# A nanobody against a bacterial HicA family toxin

The target was a bacterial HicA family toxin from a type II toxin-antitoxin system: MGKVERHELWMRLANRPNSVRLEELDQLLRLFGWELHNVRGSHHHYRRGAARLSIPLHRPTLKAVYVRRALAVMQEQIDDA

The starting nanobody, numbered sequentially along its chain, was: QVQLVESGGGSVQAGGSLRLSCVASGDTFSINMRGWFRQAPGKEREGVAALSLRNKSTYYADSVKGRFTVSLDNAKNTVYLQMNSLKPEDTALYYCAAFALRRLPKGGPEIESYWGQGTQVTVSA

Structure prediction before any mutation:
Amino acid sequence: MGKVERHELWMRLANRPNSVRLEELDQLLRLFGWELHNVRGSHHHYRRGAARLSIPLHRPTLKAVYVRRALAVMQEQIDDA
Amino acid sequence: QVQLVESGGGSVQAGGSLRLSCVASGDTFSINMRGWFRQAPGKEREGVAALSLRNKSTYYADSVKGRFTVSLDNAKNTVYLQMNSLKPEDTALYYCAAFALRRLPKGGPEIESYWGQGTQVTVSA
Repeated sequence: MGKVERHELWMRLANRPNSVRLEELDQLLRLFGWELHNVRGSHHHYRRGAARLSIPLHRPTLKAVYVRRALAVMQEQIDDA
Repeated sequence: QVQLVESGGGSVQAGGSLRLSCVASGDTFSINMRGWFRQAPGKEREGVAALSLRNKSTYYADSVKGRFTVSLDNAKNTVYLQMNSLKPEDTALYYCAAFALRRLPKGGPEIESYWGQGTQVTVSA
């Protein structure tokens, strides 16, 4: 168990999807078993086994649609566990 | 189009109990998870408890484990938060939330969140 439980961080980001930095989403994705595979342009490509997820970097915070998509994928992991 | 309405907040002395209720109405069939959040003055809103509607698993923040219980009455579309052994640190505005997976024409599924207005819980020493 890490310092921050993955449900706790998931809920924290779900509380404010329009105010999420890449480092925060990266931390959450890693808690759900995702790894950054490569970066092409602004797109940060994560994978988890055969699953793929791409997050375009935007500063100071990510565009909310990409946060909501990542949260949806991780909610499915919660629902399937 | 989901509406959430909380009730059951109030004032209680430390060691007391309260039960919060959250009734959902509207297009509730797409909701995958229901949860409770709280916001104390000057602090960021934090997750307190959650319940997956798909597998019935629950999550509790460490600060409330063993004291709070989330439950669902599916027939009434109502989620409860039973709060026992309350402490002054539990004082906050409590919100219920619902999270739905929505499929958009392009881009696949996204989380859509719905929030209640909040109900105040005040615990005096």

Nothing was tested at the bench; every structure and every effect on binding was a model's prediction.

Candidate 1. The mutations p.Arg54Glu + p.Gly107Asp greatly weakened predicted affinity, so the starting nanobody remained the working design. In CDR2, Glu54 lay against target Asp79 as the arginine had, putting acid beside acid. In CDR3, Asp107 replaced a backbone hydrogen bond to target Arg69 with a salt bridge, but the binder's Glu110 lost its own bridge to that arginine. The new charge pair may simply have displaced an old one.

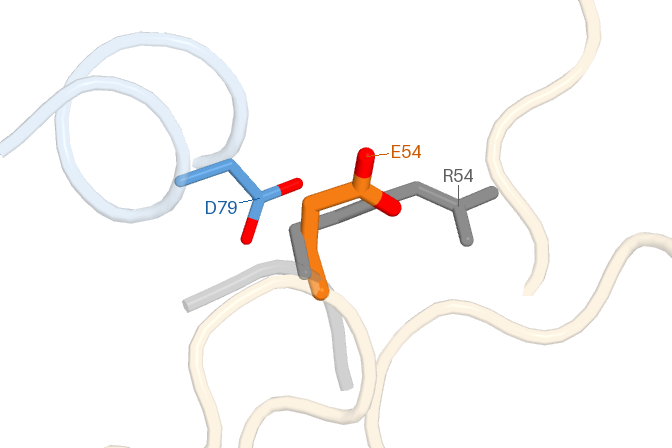
p.Arg54Glu beside target Asp79, with the old side chain in gray, the new one in orange and target residues in blue. Only one of the repeated predictions is pictured each time, with dashes for its possible hydrogen bonds; the text counts only contacts that most of the models share.

Candidate 2. For the binder carrying p.Ser52Phe + p.Leu101Arg, predicted association was favored over the start. Phe52, in CDR2, gave up serine's hydrogen bond to target Asp79 and settled against His7 and Ile78. In CDR3, Leu101 had rested on target Ala72 and Gln75. Arg101 kept Ala72, reached Glu76, hydrogen-bonded to Gln75 and formed a salt bridge with Asp79. A long, positive side chain plausibly suited this acidic stretch of helix. Both mutations entered the working design.

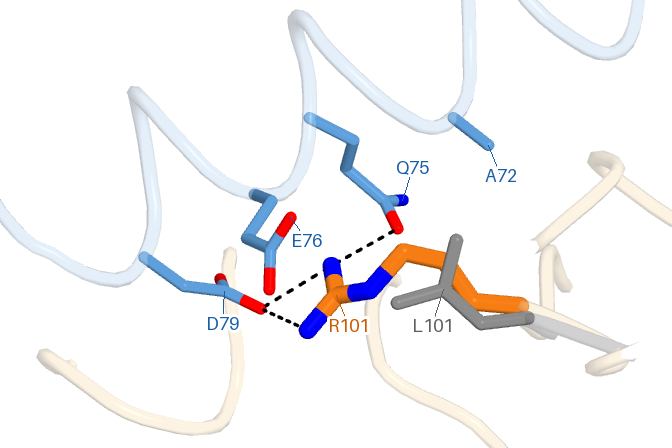
p.Leu101Arg with target Ala72, Gln75, Glu76 and Asp79.

Candidate 3. For p.Asn55Tyr + p.Ile111Thr, the computed binding was much weaker. Tyr55, in CDR2, lay along target Asp79 and Asp80 but lost asparagine's hydrogen bond to the Ile78 backbone. Ile111, in CDR3, had nestled among target Trp10, Leu71, Ala72 and Gln75. Threonine kept Trp10 and the backbone hydrogen bond to Arg68, but traded the other packing for hydrogen bonds, which probably compensated poorly in so greasy a pocket.

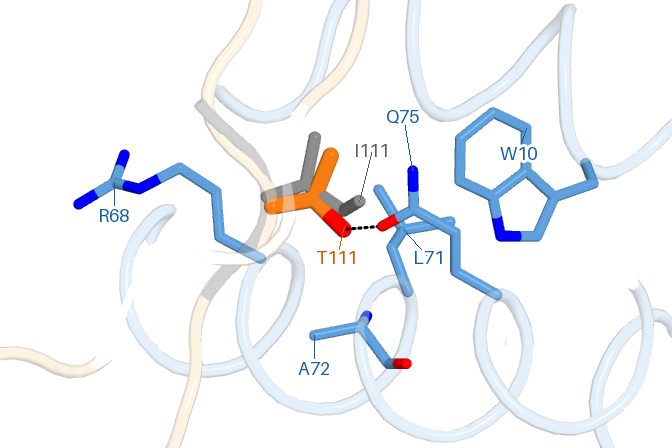
p.Ile111Thr with target Trp10, Arg68, Leu71, Ala72 and Gln75.

Candidate 4. The p.Arg54Ile + p.Phe99Leu variant showed sharply reduced binding in the model. Ile54 still touched target Asp79. In CDR3, Phe99 had spanned target Trp10 and Ala14, whereas leucine reached only Trp10, and the binder's Ile111 lost that tryptophan too. The shorter side chain may have left the hydrophobic center underfilled.

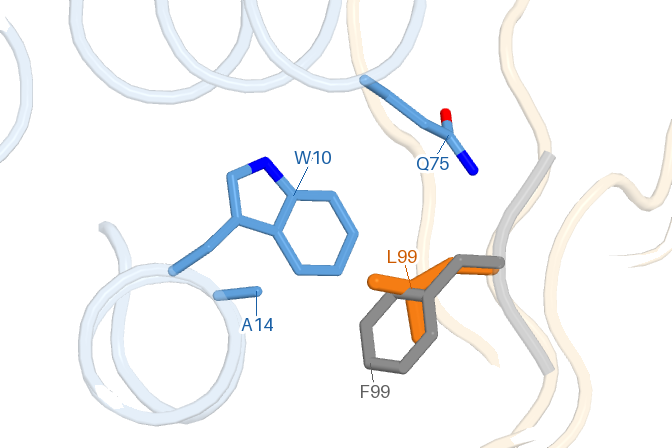
p.Phe99Leu with target Trp10, Ala14 and Gln75.

Candidate 5. With p.Phe52Val + p.Tyr59Leu, predicted association seemed to hold, and the working design stayed. Val52 kept target Ile78 but let go of His7. In CDR2, Tyr59 had covered target His7, Glu8 and Met11; leucine exchanged Met11 for Val4. A new salt bridge from the binder's Arg54 to target Asp80 may have offset the lost packing.

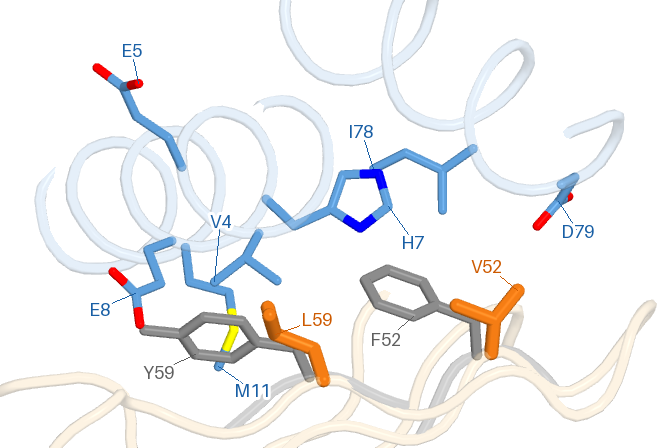
p.Tyr59Leu and p.Phe52Val with target Val4, His7, Glu8, Met11 and Ile78.

Candidate 6. The pair p.Met33Leu + p.Tyr59Lys cost a great deal of predicted affinity. Leu33, in CDR1, preserved methionine's contacts with target Trp10 and Met11. Lys59 gained a salt bridge to target Glu5 but abandoned Glu8 and Met11, while the framework's Glu44 lost its bridge to target Arg16. An exposed charge pair was perhaps a poor substitute for tyrosine's broad ring.

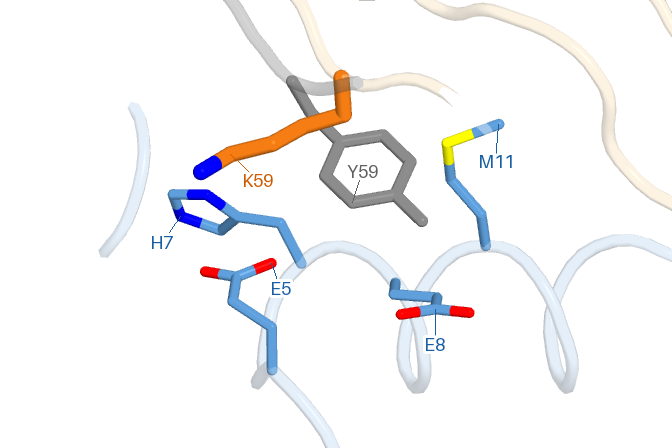
p.Tyr59Lys with target Glu5, His7, Glu8 and Met11.

Candidate 7. For the binder carrying p.Phe99Tyr + p.Ile111Pro, predicted association was strongly disfavored. The model could not place the complex reliably, so the new contacts were unknown. Both original residues had leaned on target Trp10. Proline lacks an amide hydrogen and restricts the backbone, which might have disturbed the main-chain bond to target Arg68.

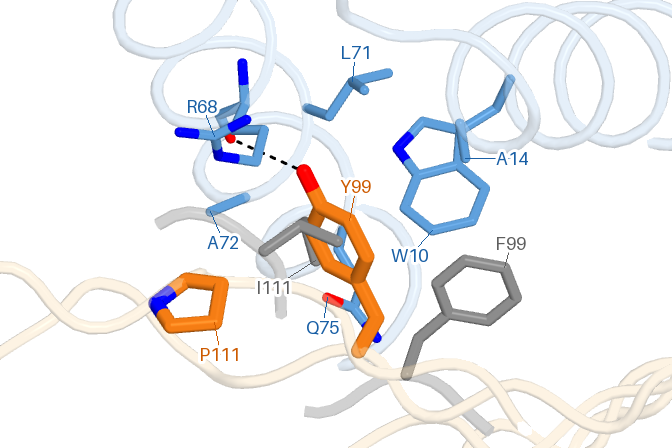
p.Phe99Tyr and p.Ile111Pro with target Trp10, Ala14, Arg68, Leu71 and Ala72.

Candidate 8. Binding computed for p.Arg54Ser + p.Ile111His was far weaker. Ser54 added hydrogen bonds to target Asp79. His111 still occupied the pocket by target Trp10, Leu71 and Ala72, but lost the backbone bond to Arg68. It also hydrogen-bonded to target Gln75, while the binder's Arg101 ceased to. As with threonine, a polar group here seemed to compete for that glutamine.

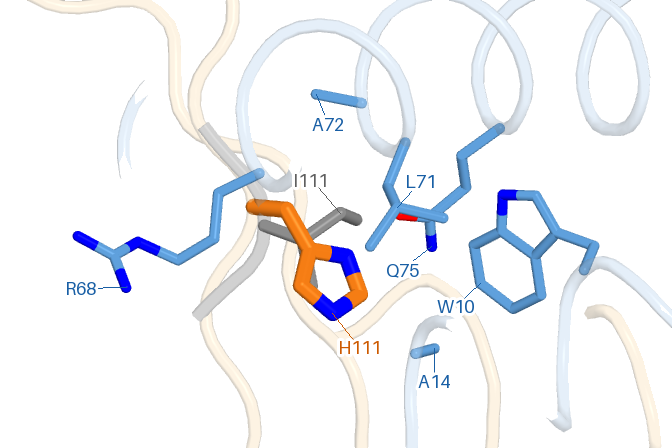
p.Ile111His with target Trp10, Arg68, Leu71, Ala72 and Gln75.

Candidate 9. The p.Tyr59Arg + p.Glu110Gly variant showed a large drop in predicted binding. Like lysine, Arg59 paired with target Glu5 and left Glu8 and Met11. In CDR3, Glu110 had formed salt bridges with target Arg68 and Arg69, which glycine merely grazed. Either the lost ring or the lost acid could have accounted for the drop.

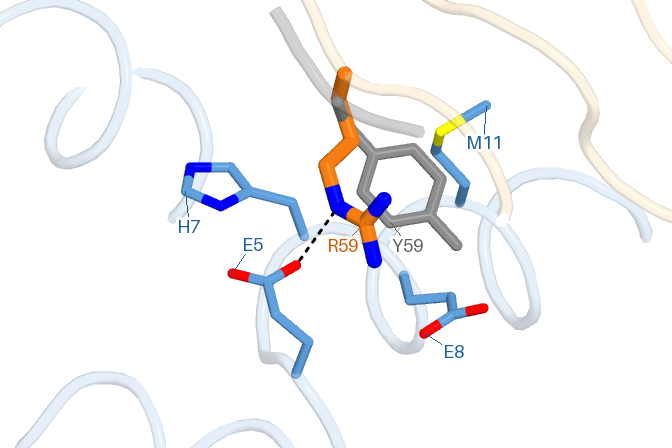
p.Tyr59Arg with target Glu5, His7, Glu8 and Met11.

Candidate 10. With p.Pro109Asp + p.Ile111Leu, modelled association seemed to improve, and both mutations joined the working design. Leu111 retained target Trp10, Leu71, Ala72 and the backbone bond to Arg68, and now lay against Arg68 in place of Gln75. Its different branching may have fitted the pocket better. Nearby, Pro109 had only brushed the target, and Asp109 sat near the like charge of target Glu76, offering no evident benefit.

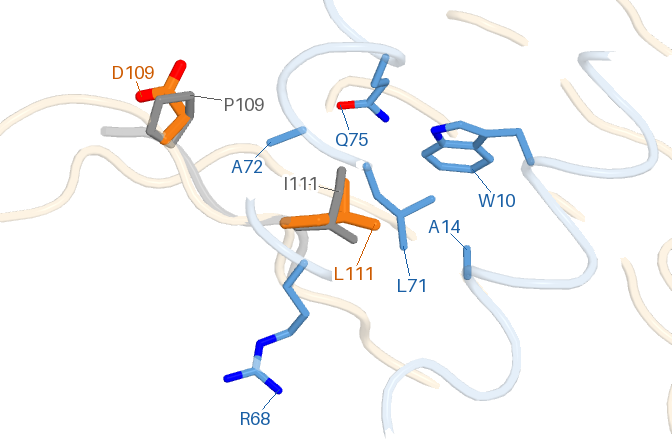
p.Ile111Leu and p.Pro109Asp with target Trp10, Arg68, Leu71, Ala72 and Gln75.

Candidate 11. The mutations p.Phe52Ser + p.Tyr59Leu left predicted affinity about where it was and were not kept. Ser52 recovered its hydrogen bond to target Asp79, while Leu59 touched His7 and took over Ile78, giving up Glu8 and Met11. That the phenylalanine could go suggested, without proving, that Arg101 had mattered more in candidate 2.

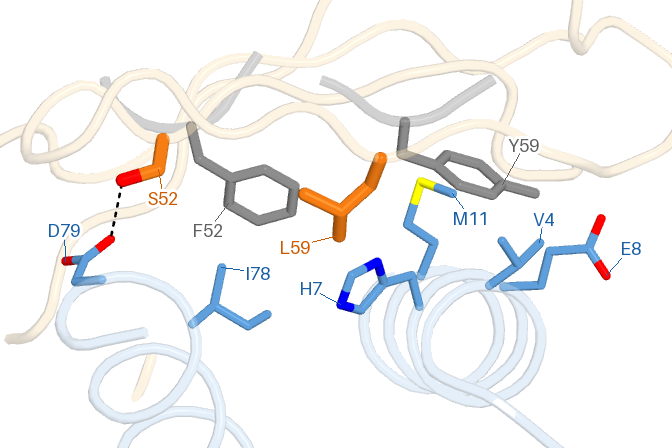
p.Tyr59Leu and p.Phe52Ser with target His7, Glu8, Met11, Ile78 and Asp79.

Candidate 12. For the binder carrying p.Thr58Pro + p.Ser113Asn, predicted association was disfavored relative to the working design. Neither original residue had a lasting target contact. Asn113, in CDR3, gained a hydrogen bond to the backbone of target Ala14, while the binder's Met33 lost target Met11. Proline might have strained CDR2, but the contacts gave no clear explanation.

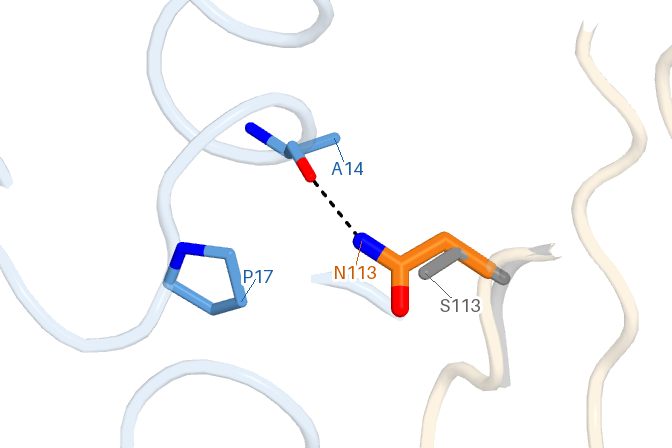
p.Ser113Asn with target Ala14 and Pro17.

Candidate 13. The calculation for p.Ala50Val + p.Phe99Leu gave much weaker binding. Val50, in CDR2, touched target Met11 as alanine had. Leu99 again fell short of target Ala14, and the binder's Met33 lost both target Trp10 and Met11. Seeing this with a different partner mutation strengthened the suspicion that leucine fitted position 99 poorly.

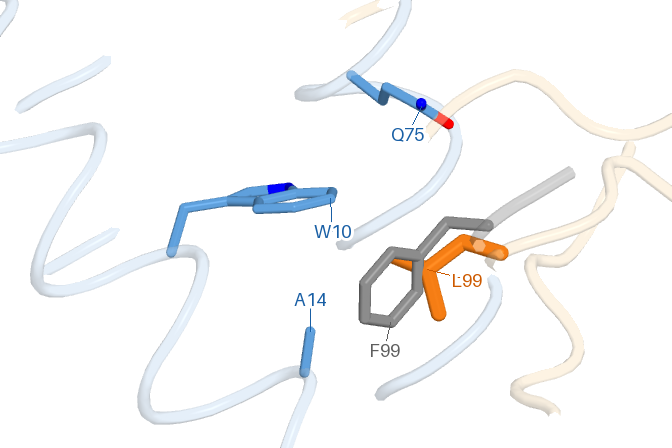
p.Phe99Leu with target Trp10, Ala14 and Gln75.

Candidate 14. The p.Asn55Arg + p.Ser113Asn variant showed reduced binding in the prediction. Asn55 had hydrogen-bonded to the target backbone at Ile78 and Asp79; arginine shifted outward to Asp79, Asp80 and Ala81. Asn113 again bonded to target Ala14. Contacts with a probably mobile chain end may have been worth little, though Asn113, shared with candidate 12, was equally suspect.

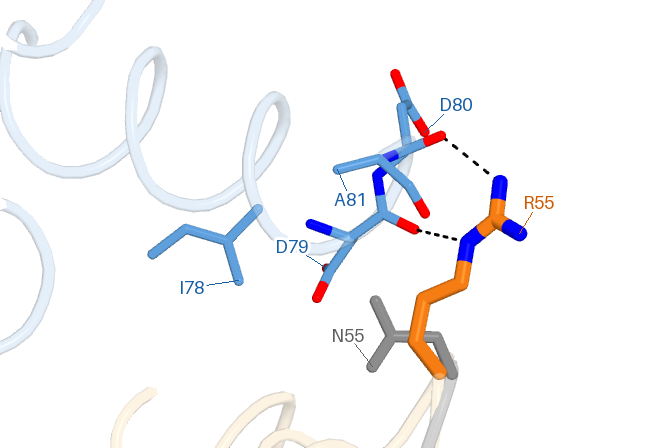
p.Asn55Arg with target Ile78, Asp79, Asp80 and Ala81.

Candidate 15. With p.Phe99Met + p.Leu104Gly, computed association appeared to hold, leaving the working design unchanged. Met99 reached both target Trp10 and Ala14, as phenylalanine had and leucine had not, suggesting that reach mattered more than aromaticity. Gly104, in CDR3, gave up leucine's contact with target Arg69 at no apparent cost.

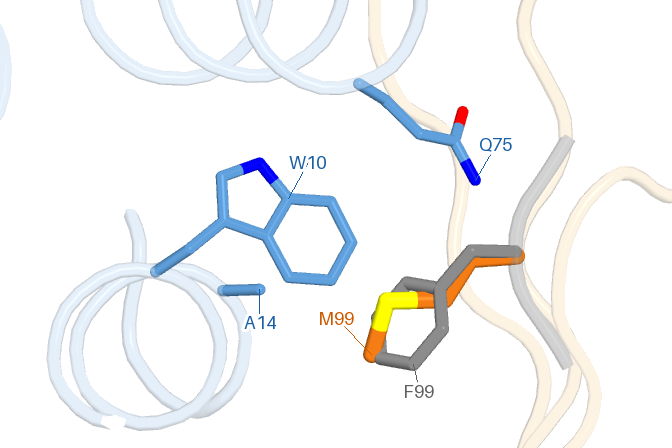
p.Phe99Met with target Trp10, Ala14 and Gln75.

Candidate 16. The pair p.Met33Val + p.Leu104Tyr improved predicted affinity and became part of the working design. Val33 left target Trp10 and Met11 for Gln75, and Tyr104 left target Arg69 without finding a steady partner. The binder's Glu110 now leaned on Arg69, and its Leu111 shifted from Arg68 to Gln75. The contacts did not readily explain the gain; the loops may have settled better.

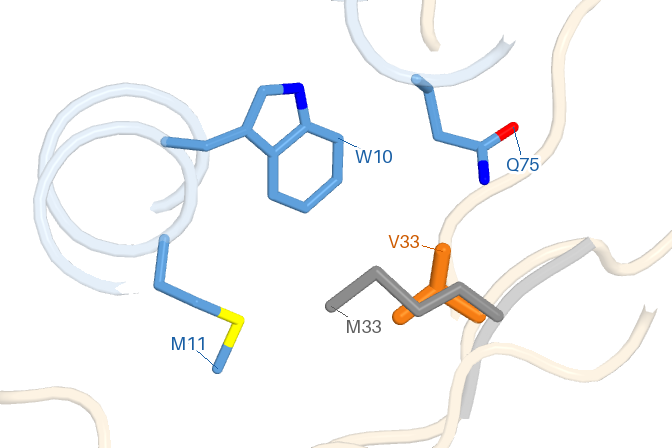
p.Met33Val with target Trp10, Met11 and Gln75.

Candidate 17. For the binder carrying p.Phe99Tyr + p.Leu111Phe, modelled association was heavily disfavored. Tyr99 kept target Trp10 and Ala14. Phe111 kept the pocket contacts but lost the backbone bond to target Arg68, and the binder's Arg101 lost its bonds to target Gln75 and Asp79. The added bulk may have pushed CDR3 out of position.

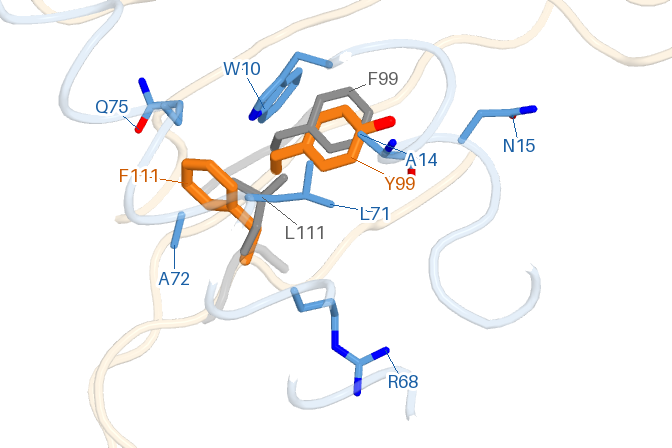
p.Leu111Phe and p.Phe99Tyr with target Trp10, Ala14, Arg68, Leu71, Ala72 and Gln75.

Candidate 18. Binding computed for p.Arg54Ser + p.Asp109Pro was essentially unaltered, and neither mutation was kept. Ser54 added a hydrogen bond to target Asp79, and Pro109, like the aspartate, only skimmed the target. This tolerance pointed indirectly to position 111 as the source of both the loss in candidate 8 and the gain in candidate 10.

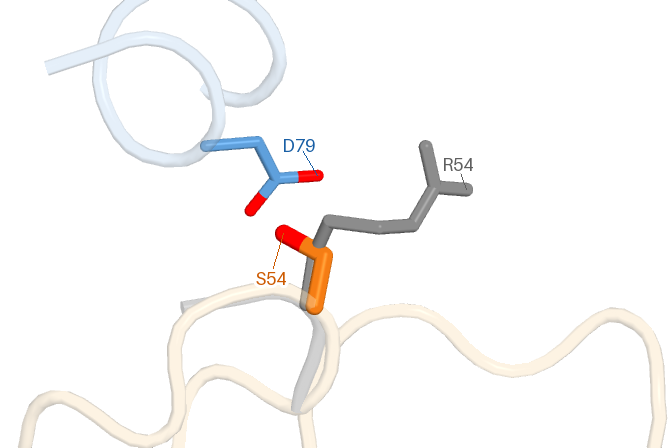
p.Arg54Ser beside target Asp79.

The best design was therefore candidate 16, with a confidently modelled interface and far better predicted binding than the start. It carried p.Met33Val + p.Ser52Phe + p.Leu101Arg + p.Leu104Tyr + p.Pro109Asp + p.Ile111Leu: QVQLVESGGGSVQAGGSLRLSCVASGDTFSINVRGWFRQAPGKEREGVAALFLRNKSTYYADSVKGRFTVSLDNAKNTVYLQMNSLKPEDTALYYCAAFARRRYPKGGDELESYWGQGTQVTVSA

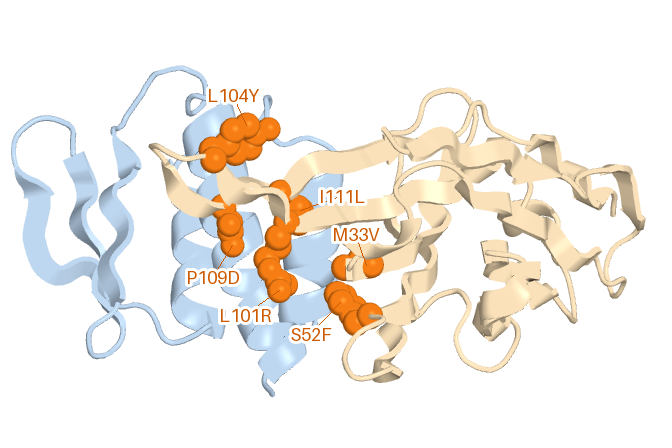
The final complex, with the target in pale blue, the binder in pale orange and side chains that differ from the start as orange spheres.

Mutations always came in pairs, so each preference was an inference. Above all, the predictions favored a hydrophobic center on target Trp10. Binder position 111 did best with leucine, filling the pocket by target Leu71 and Ala72 while keeping its backbone bond to Arg68. Position 99 suited phenylalanine or methionine, long enough to reach target Ala14. Around that center, the favored designs set Arg101 against target Gln75, Glu76 and Asp79, and Glu110 against target Arg68 and Arg69. They kept tyrosine or leucine at 59 over target His7, Asn55 on the target's Ile78 backbone, and framework Phe37, Arg45 and Trp115 around target Asn15. Binder positions 52, 104 and 109 appeared more forgiving.

The predictions argued against polar residues, proline or phenylalanine at binder position 111, leucine or tyrosine at 99, a positive charge at 59, removing the acid at 110, and placing a new acid beside target Asp79. Extra hydrogen bonds and salt bridges at the rim did not make up for disturbing the center.